Target, the PilZ domain-containing protein from Zetaproteobacteria: MSSERRSNGRRALEFPSGSKLSIYSNGHPVNILKVQDISPFGIGLQLDRRLDNGCRISLSYQRGTTAIEVHGTVVWSSVTAAGSDNESAAFRVGIYLQEDQSALNVTLFNAITAG
Starting binder, a nanobody (VHH), and the first current lead: QVQLVESGGGLVQAGGSLRLSCAVSGRTSSIDDMGWFRQAPGKEREFVAGIDWSDGTTYVADSAKGRFTISRDNAKNSVYLQMDSLKPEDTALYYCAAIEYYMGDMRRHPKFYQYWGQGTQVTVSS

Structure prediction before any mutation:
Amino acid sequence: MSSERRSNGRRALEFPSGSKLSIYSNGHPVNILKVQDISPFGIGLQLDRRLDNGCRISLSYQRGTTAIEVHGTVVWSSVTAAGSDNESAAFRVGIYLQEDQSALNVTLFNAITAG
Amino acid sequence: QVQLVESGGGLVQAGGSLRLSCAVSGRTSSIDDMGWFRQAPGKEREFVAGIDWSDGTTYVADSAKGRFTISRDNAKNSVYLQMDSLKPEDTALYYCAAIEYYMGDMRRHPKFYQYWGQGTQVTVSS
Repeated sequence: MSSERRSNGRRALEFPSGSKLSIYSNGHPVNILKVQDISPFGIGLQLDRRLDNGCRISLSYQRGTTAIEVHGTVVWSSVTAAGSDNESAAFRVGIYLQEDQSALNVTLFNAITAG
Repeated sequence: QVQLVESGGGLVQAGGSLRLSCAVSGRTSSIDDMGWFRQAPGKEREFVAGIDWSDGTTYVADSAKGRFTISRDNAKNSVYLQMDSLKPEDTALYYCAAIEYYMGDMRRHPKFYQYWGQGTQVTVSS
């Protein structure tokens, strides 16, 4: 299987069949509209509601019996304007993944990228 | 490991120009994005400009748009920041930085950069 980007070693996002990615703030789920980018250090998401800078989150990946949970902090956020054609408002966030979980962060990265 | 060394800083009058250089060495094949950041005394480090290493697409912060240009020379493994129409508020320590992974819009936040130079001082007098 090869959904990778061919220049400079970049990896494409590739979610295996039956996988689910979820994000939680204060124990409450937040709907992920789109996963923009991921690396072993961070993840960019579009969400259905605002999360403020400094907000701590947990990110849960599930596929069959495989479960990966990592923690991170929102380090930037912005809103995509609504009302342009058919686009709904979306809340974009950049999340820095907790450094003391580096092995789990890499495992998550590998699980959802073509590599 | 990647090493970054900035040069080209100095003292310049308002309205003047400077060109910063960043020499890149080591495992340069692992780099996906490069950027310039700056930090003024008492302020947080802020994004100035970035370049996608694969296709050469450039990004410039609103405060520098129309005045600063980032470019690269792959043969010399170097990145440049051309700064024109300099203002006193551009006074800062300027850093070159590199990311090993494609980060899209997150390239504007310094937390996602793995490698940093030592910085080069730019001082713009009125």
Structures and binding outcomes alike are computed here, not measured in the laboratory. Residues are numbered sequentially along each chain.

### Variant 1: D32Y, S54T, Y101A

Three substitutions enter the starting binder together: D32Y in CDR1, S54T in CDR2 and Y101A in CDR3. The starting binder has no reliable modelled placement on the target, so what D32, S54 and Y101 touch cannot be stated. Describe the change in predicted affinity resulting from the three together.

Result: Predicted affinity falls. The variant has no trustworthy placement either, so no contacts explain the drop, and none of the three substitutions can be singled out. The starting binder remains the current lead.

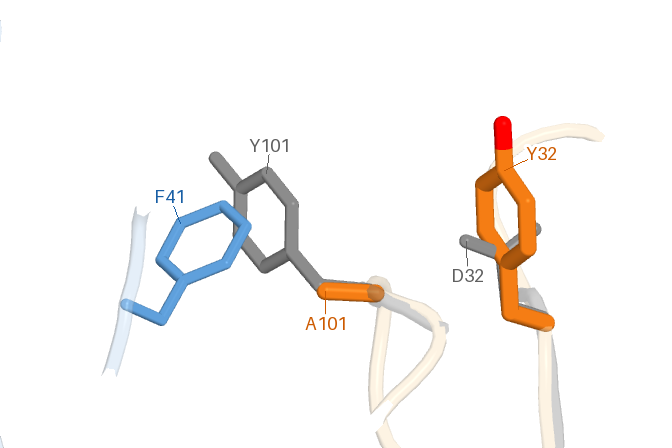
Close-up of D32Y and Y101A near target residue F41, with the old side chains in gray, the new ones in orange and the target in blue; the old binder is laid onto the new pose. Throughout, dashed lines are the polar contacts of just the one model drawn; the text follows the consensus of the predictions, so the two can differ.

### Variant 2: M103L, M106N, R108F

Again from the starting binder, three CDR3 residues change at once: M103L, M106N and R108F. The contacts of the old residues are unknown, for the same reason as before. Can this set be regarded as beneficial for engagement of the target?

Result: Yes, it is predicted to be beneficial, and by a large margin. A confident model now appears. In it, binder N106 hydrogen-bonds to target residues D37 and W76, L103 makes only slight contact with D37, and F108 has no steady contact. Asparagine's polar amide is suited to hydrogen bonding in a way methionine's side chain is not, which may be part of the gain, though the three substitutions are not separated. All three are carried forward in the new current lead.

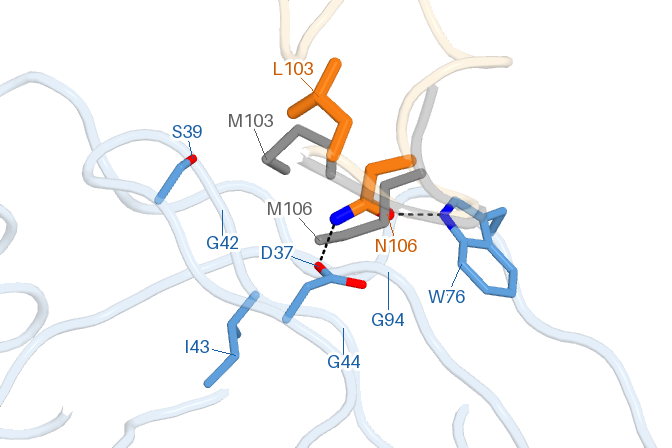
Close-up of M103L and M106N, with target residues D37, S39, G42, I43, G44, W76 and G94.

### Variant 3: G104T

In the current lead, G104 sits in CDR3 beside L103 and makes slight contact with target residue D37, which lies in a strand. G104T gives this position a larger side chain with a hydroxyl group. In which direction does G104T push binding?

Result: Downward, and far, according to the prediction. The confident placement disappears, so there are no new contacts to read. Glycine is the smallest and most flexible residue, and this version of the loop may not accommodate the extra bulk. That inference concerns the present lead only. G104 stays.

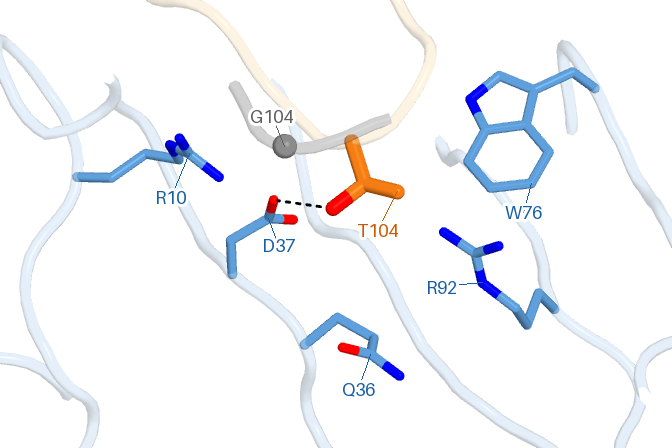
Close-up of G104T, with target residues R10, Q36, D37, W76 and R92.

### Variant 4: Y102Q

Y102, in CDR3, packs against R10, a positively charged residue in a loop of the target. Y102Q replaces the aromatic ring with a smaller, polar amide. Describe the change in predicted affinity resulting from Y102Q.

Result: Predicted affinity falls, by a large amount. Q102 keeps only a light touch on R10, and the whole pose shifts. L103 now packs against D37, but N106 loses its hydrogen bond to D37 and F112 loses its contact with G42. The missing N106 hydrogen bond may account for some of the drop. The current lead keeps Y102.

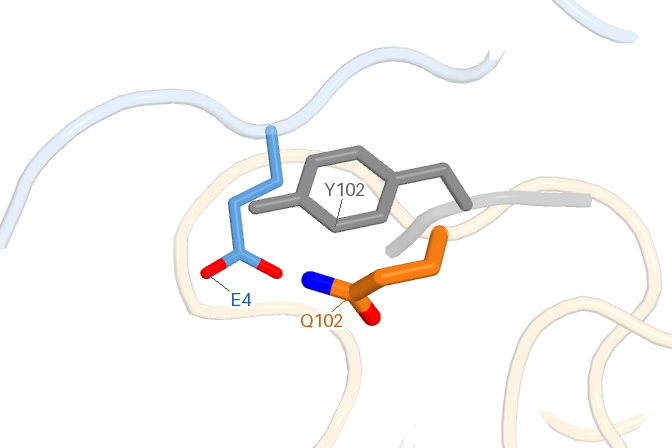
Close-up of Y102Q near target residue E4, with the old binder laid onto the new pose.

### Variant 5: Y101M, Y102T, D105E

Three neighbouring parts of CDR3 change together. Y101 packs against the target's S39, P40, F41 and F109; Y102 packs against R10; D105 packs against W76 and forms a salt bridge with R92. The substitutions are Y101M, Y102T and D105E. Can they be regarded as beneficial for engagement of the target?

Result: No, they are predicted to be strongly detrimental. No reliable pose survives, so the fate of each contact is unknown. Two aromatic rings are gone, which may matter, while D105E keeps the negative charge on a longer side chain. The variant cannot say which substitution does the damage, and the current lead is unchanged.

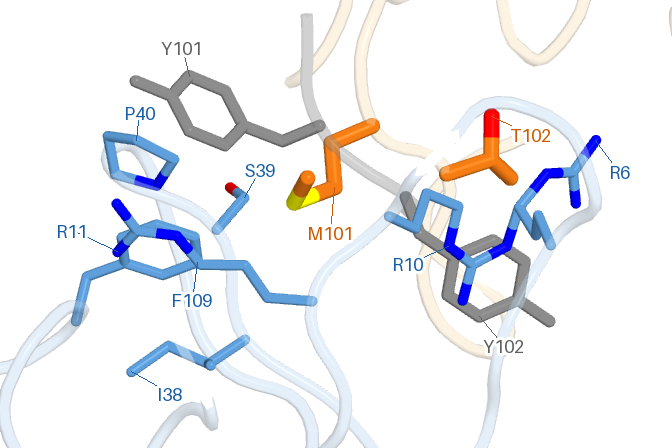
Close-up of Y101M and Y102T, with target residues R6, R10, R11, I38, S39, P40 and F109.

### Variant 6: D32Y

D32, in CDR1, packs against the target's R10. D32Y removes a negative charge from beside a positive one and puts an aromatic ring in its place. This time the substitution is made alone. In which direction does D32Y push binding?

Result: Upward, in the model's estimate, by a plain margin. Y32 itself has no steady contact with the target, so its ring does not directly explain the gain. The pose shifts, however, and the backbone of G104 now hydrogen-bonds to D37. The improvement may therefore be indirect, through the new placement of CDR3. Y32 is carried forward.

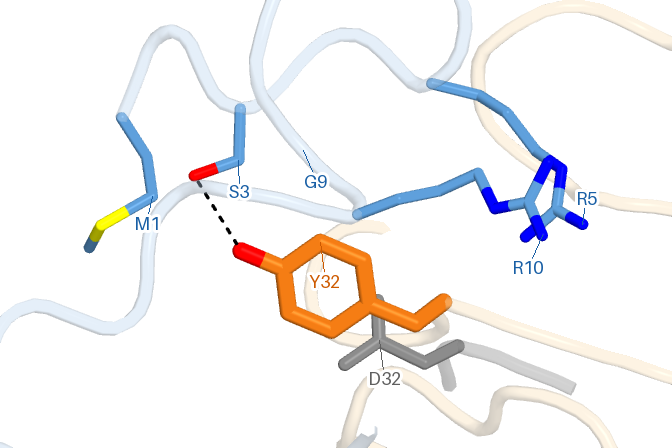
Close-up of D32Y, with target residues M1, S3, R5, G9 and R10.

### Variant 7: Y102Q

The substitution from variant 4 returns, now in a lead that carries Y32. Here Y102 packs against both R10 and D37 of the target. Describe the change in predicted affinity resulting from Y102Q.

Result: Predicted affinity rises. Q102 still packs against R10, and its side chain hydrogen-bonds to the backbone of R11. The pose shifts again, and the backbone of L103 gains a hydrogen bond to R10. Glutamine's amide can form hydrogen bonds, and in this pose it finds a partner that it lacks in variant 4, a likely reason for the different result. Q102 joins the current lead.

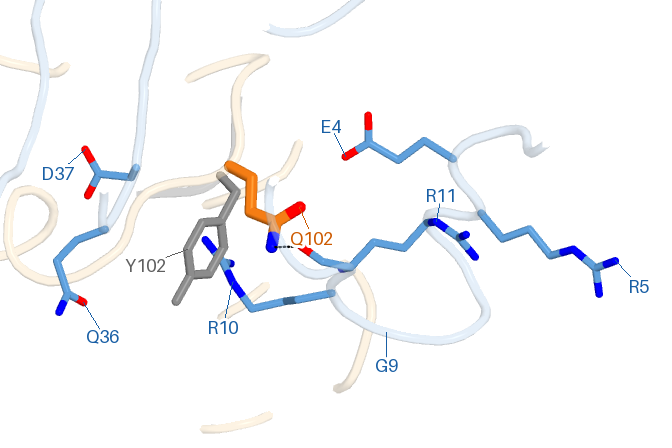
Close-up of Y102Q, with target residues E4, R5, G9, R10, R11, Q36 and D37.

### Variant 8: G104T, Q114K

G104 now holds D37 through a backbone hydrogen bond. Farther along CDR3, Q114 packs against F41, a target loop residue. G104T and Q114K are introduced together, the second adding a positive charge. Can the pair be regarded as beneficial for engagement of the target?

Result: No, the pair is predicted to be detrimental, and severely so. The confident pose is lost, and no contacts remain to show why. A charged lysine may suit the aromatic F41 less well than glutamine, but the loss could equally come from G104T. G104 and Q114 both stay.

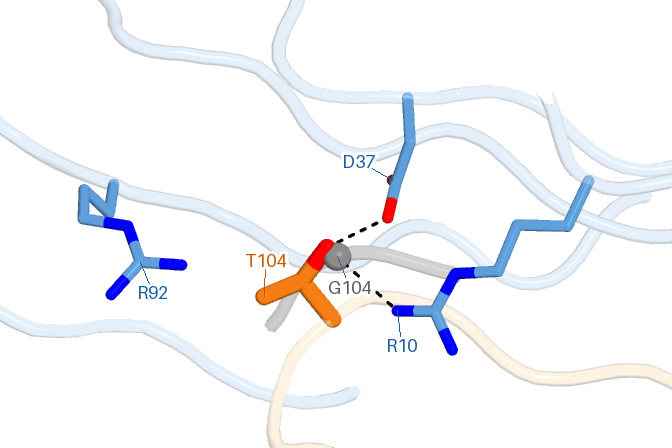
Close-up of G104T, with target residues R10, D37 and R92.

### Variant 9: Y101I

Y101 packs against S39, P40, F41 and F109, a mostly nonpolar patch of the target. Y101I keeps a greasy side chain but gives up the aromatic ring and some of the size. In which direction does Y101I push binding?

Result: Downward, with a large predicted loss. I101 still reaches S39 and F109 but no longer P40 or F41. The pose shifts, and two hydrogen bonds vanish: Q102 to the backbone of R11, and the backbone of L103 to R10. Isoleucine is probably too small to cover the patch as tyrosine does. Y101 stays in the current lead.

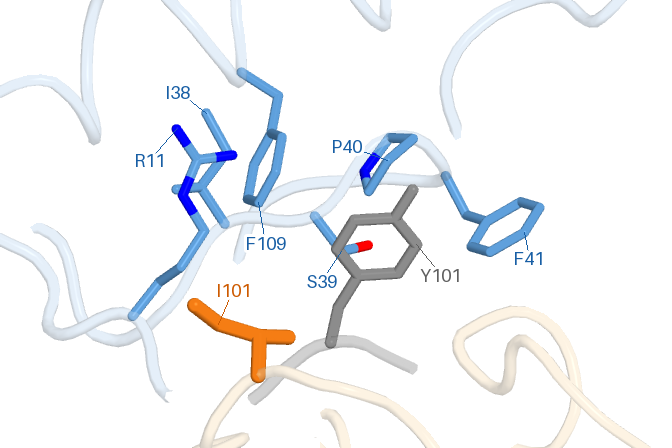
Close-up of Y101I, with target residues R11, I38, S39, P40, F41 and F109.

### Variant 10: D52Y, H109F

D52, in CDR2, forms a salt bridge with the target's R10. H109, in CDR3, packs against V75 and W76, two strand residues. D52Y removes the negative charge, while H109F exchanges one aromatic ring for a less polar one. Describe the change in predicted affinity resulting from the pair.

Result: Predicted affinity falls a long way. No confident pose remains, so neither new side chain can be placed. Losing the acid opposite R10 is a plausible cause, but H109F is not tested apart from it. The current lead keeps D52 and H109.

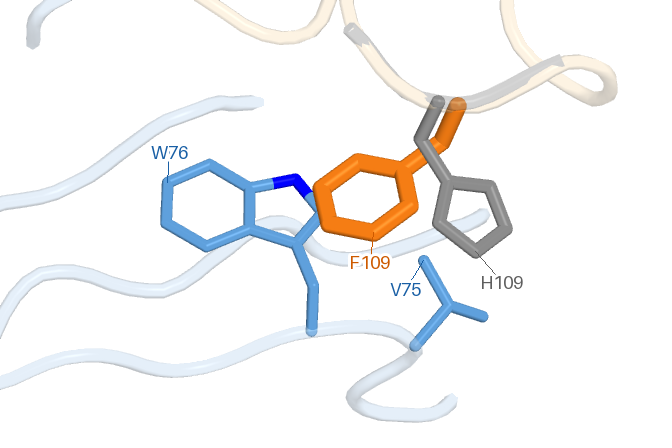
Close-up of H109F, with target residues V75 and W76; the variant is laid onto the earlier design's pose.

### Variant 11: Q102Y, P110Y, K111L

Three CDR3 substitutions arrive together. Q102 packs against R10 and hydrogen-bonds to the backbone of R11; P110 has no steady target contact; K111 packs against Y96. They become Y102, Y110 and L111. Can the set be regarded as beneficial for engagement of the target?

Result: No, it is predicted to be inconsequential. Y102 packs against R10 and D37, L111 reaches V75 as well as Y96, and Y110 still touches nothing steadily. The L103 backbone hydrogen bond to R10 is lost, but binder R107 also no longer sits close to R10, a residue of like charge. Gains and losses may roughly cancel. The current lead is kept.

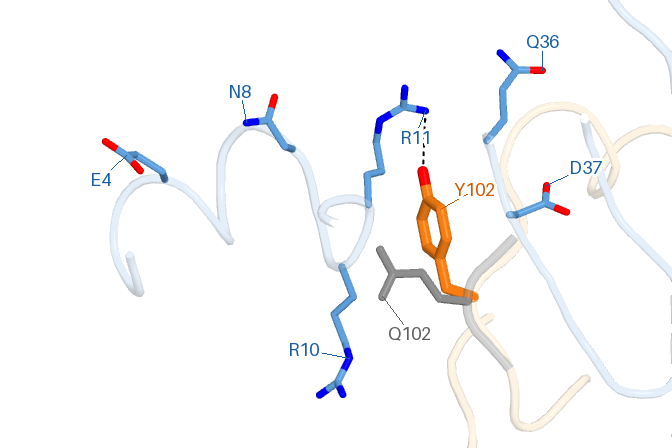
Close-up of Q102Y, with target residues E4, N8, R10, R11, Q36 and D37.

### Variant 12: K111I

K111 packs against Y96, a strand residue of the target. K111I, made alone, trades a long, charged side chain for a compact, nonpolar one. In which direction does K111I push binding?

Result: Downward, on the predicted ranking. I111 touches V75 as well as Y96, and F112 now packs against W76. Against this, three polar links disappear: the D52 salt bridge with R10, the Q102 hydrogen bond to the backbone of R11 and the L103 backbone hydrogen bond to R10. The added nonpolar contact probably does not repay those losses. K111 stays.

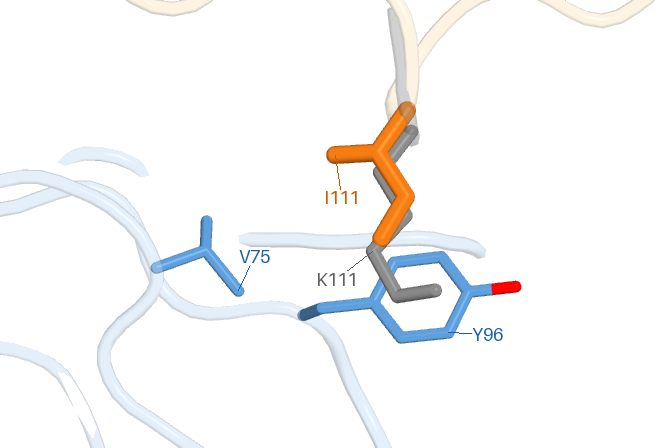
Close-up of K111I, with target residues V75 and Y96.

### Variant 13: M34V, G104T

M34, in CDR1, has no steady contact with the target. G104 hydrogen-bonds to D37 through its backbone. M34V trims a nonpolar side chain, and G104T, seen in two earlier variants, comes with it. Describe the change in predicted affinity resulting from the pair.

Result: Predicted affinity rises. T104 keeps the backbone hydrogen bond to D37, and its side chain adds one to D37 and another to the backbone of Q36. L103 now packs against D37, D105 against Q36 and F112 against F41. V34 still touches nothing steadily. Threonine's hydroxyl offers hydrogen bonds that glycine cannot, a likely contributor, but M34V is not isolated and its share is unknown. Both substitutions enter the current lead.

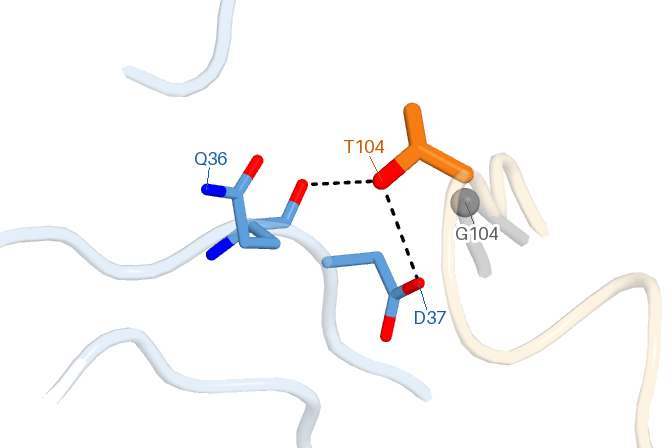
Close-up of G104T, with target residues Q36 and D37.

### Variant 14: Q102Y

In this lead, Q102 packs against R10 and R11 and hydrogen-bonds to the backbone of R11. Q102Y, alone this time, restores the starting binder's residue. Can Q102Y be regarded as beneficial for engagement of the target?

Result: No, the prediction makes it inconsequential. The pose shifts, and Y102 packs against R10 only. An aromatic ring resting on arginine may make up for the lost hydrogen bond. Q102 remains in the current lead.

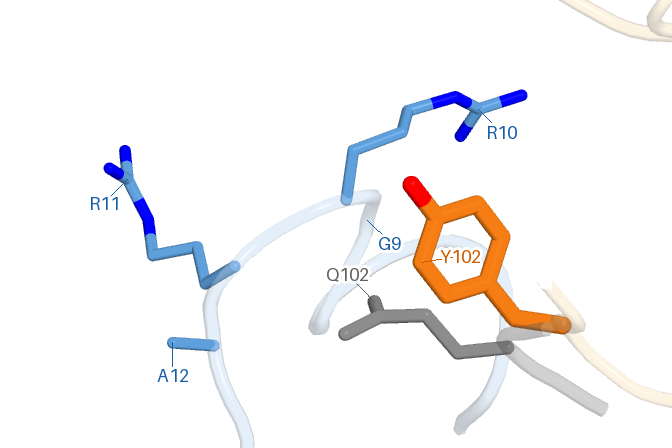
Close-up of Q102Y, with target residues G9, R10, R11 and A12.

### Variant 15: S29P, T104Y

S29, in CDR1, has no steady target contact. T104 hydrogen-bonds to D37 through both backbone and side chain, and its side chain also hydrogen-bonds to the backbone of Q36. The substitutions are S29P and T104Y. In which direction do they push binding?

Result: Downward, as predicted affinity goes. Y104 packs against Q36 and D37 and keeps the backbone hydrogen bond, but the side-chain hydrogen bonds of T104 are gone. So are the L103 packing against D37 and the N106 hydrogen bond to D37. P29 touches nothing steadily. The larger ring probably fails to replace the lost polar contacts, although S29P may also play a part. S29 and T104 stay.

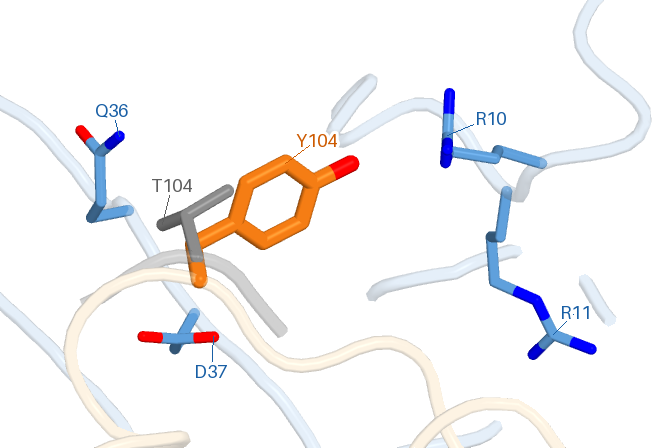
Close-up of T104Y, with target residues R10, R11, Q36 and D37.

### Variant 16: Y101W, R107K, F112Y

Y101 packs against S39, P40, F41 and F109. R107 lies near R10, a residue of like charge. F112 packs against F41, G42, V75, G94, I95 and Y96. Y101W enlarges one ring, R107K keeps the positive charge, and F112Y adds a hydroxyl. Describe the change in predicted affinity resulting from all three.

Result: Predicted affinity falls sharply. The confident pose is lost, so the contacts cannot explain it. A bulkier ring at 101 or a polar group at 112 might fit poorly, but the three are not separated. The current lead stands.

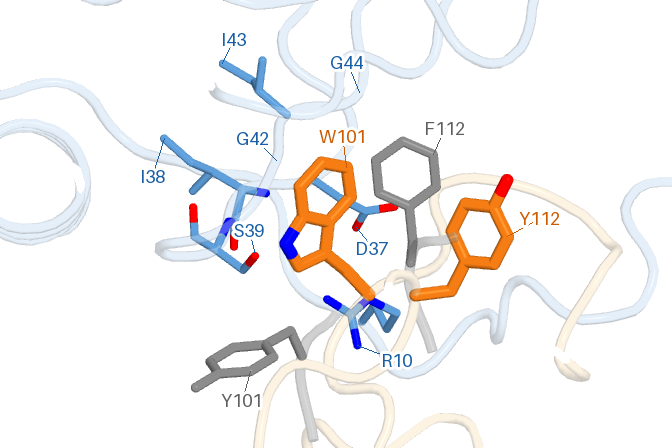
Close-up of Y101W and F112Y, with target residues R10, D37, I38, S39, G42, I43 and G44.

### The final design

The best design overall is the lead from variant 13. It carries D32Y, M34V, Y102Q, M103L, G104T, M106N and R108F, and is predicted to bind far better than the starting binder: QVQLVESGGGLVQAGGSLRLSCAVSGRTSSIYDVGWFRQAPGKEREFVAGIDWSDGTTYVADSAKGRFTISRDNAKNSVYLQMDSLKPEDTALYYCAAIEYQLTDNRFHPKFYQYWGQGTQVTVSS

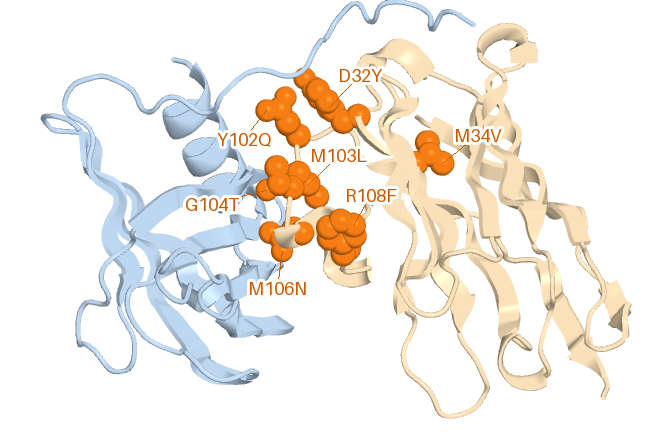
The whole final complex, with the target in pale blue, the binder in pale orange and the side chains that differ from the start as orange spheres.

### What this target wants from a binder

The predictions favor a CDR3 that carries most of the interface, supported by acids in CDR1 and CDR2. Position 101 wants tyrosine against S39, P40, F41 and F109: isoleucine alone costs a great deal, while alanine, methionine and tryptophan appear only in losing combinations. Position 112 holds a phenylalanine in a broad, largely nonpolar contact; tyrosine there is untested alone.

Around D37, hydrogen-bonding side chains look most useful. N106 arrives with a large gain, and its hydrogen bond to D37 is missing in two weaker variants. T104 serves well in the final lead, yet the same residue fails in two earlier contexts, so it depends on its surroundings. Tyrosine at 104 looks worse, with S29P as a possible accomplice.

The target's R10 favors negative charge nearby. In the final model, D33 and D52 both form salt bridges with it, though D33 is never varied and D52 is changed only alongside H109. An acid is not needed at every nearby position, since D32Y alone helps. Position 102 accepts glutamine or tyrosine about equally in the later leads, but glutamine fails in the earliest one.

D105 pairs with R92, and H109 packs against V75 and W76; both are worth keeping, though neither is tested alone. At 111, lysine is preferred to isoleucine, while leucine is tolerated within a neutral set. The predictions advise against shrinking the ring at 101, giving up polar contacts with R10 and D37 for extra nonpolar contact, and assuming that a substitution will behave the same way in every lead.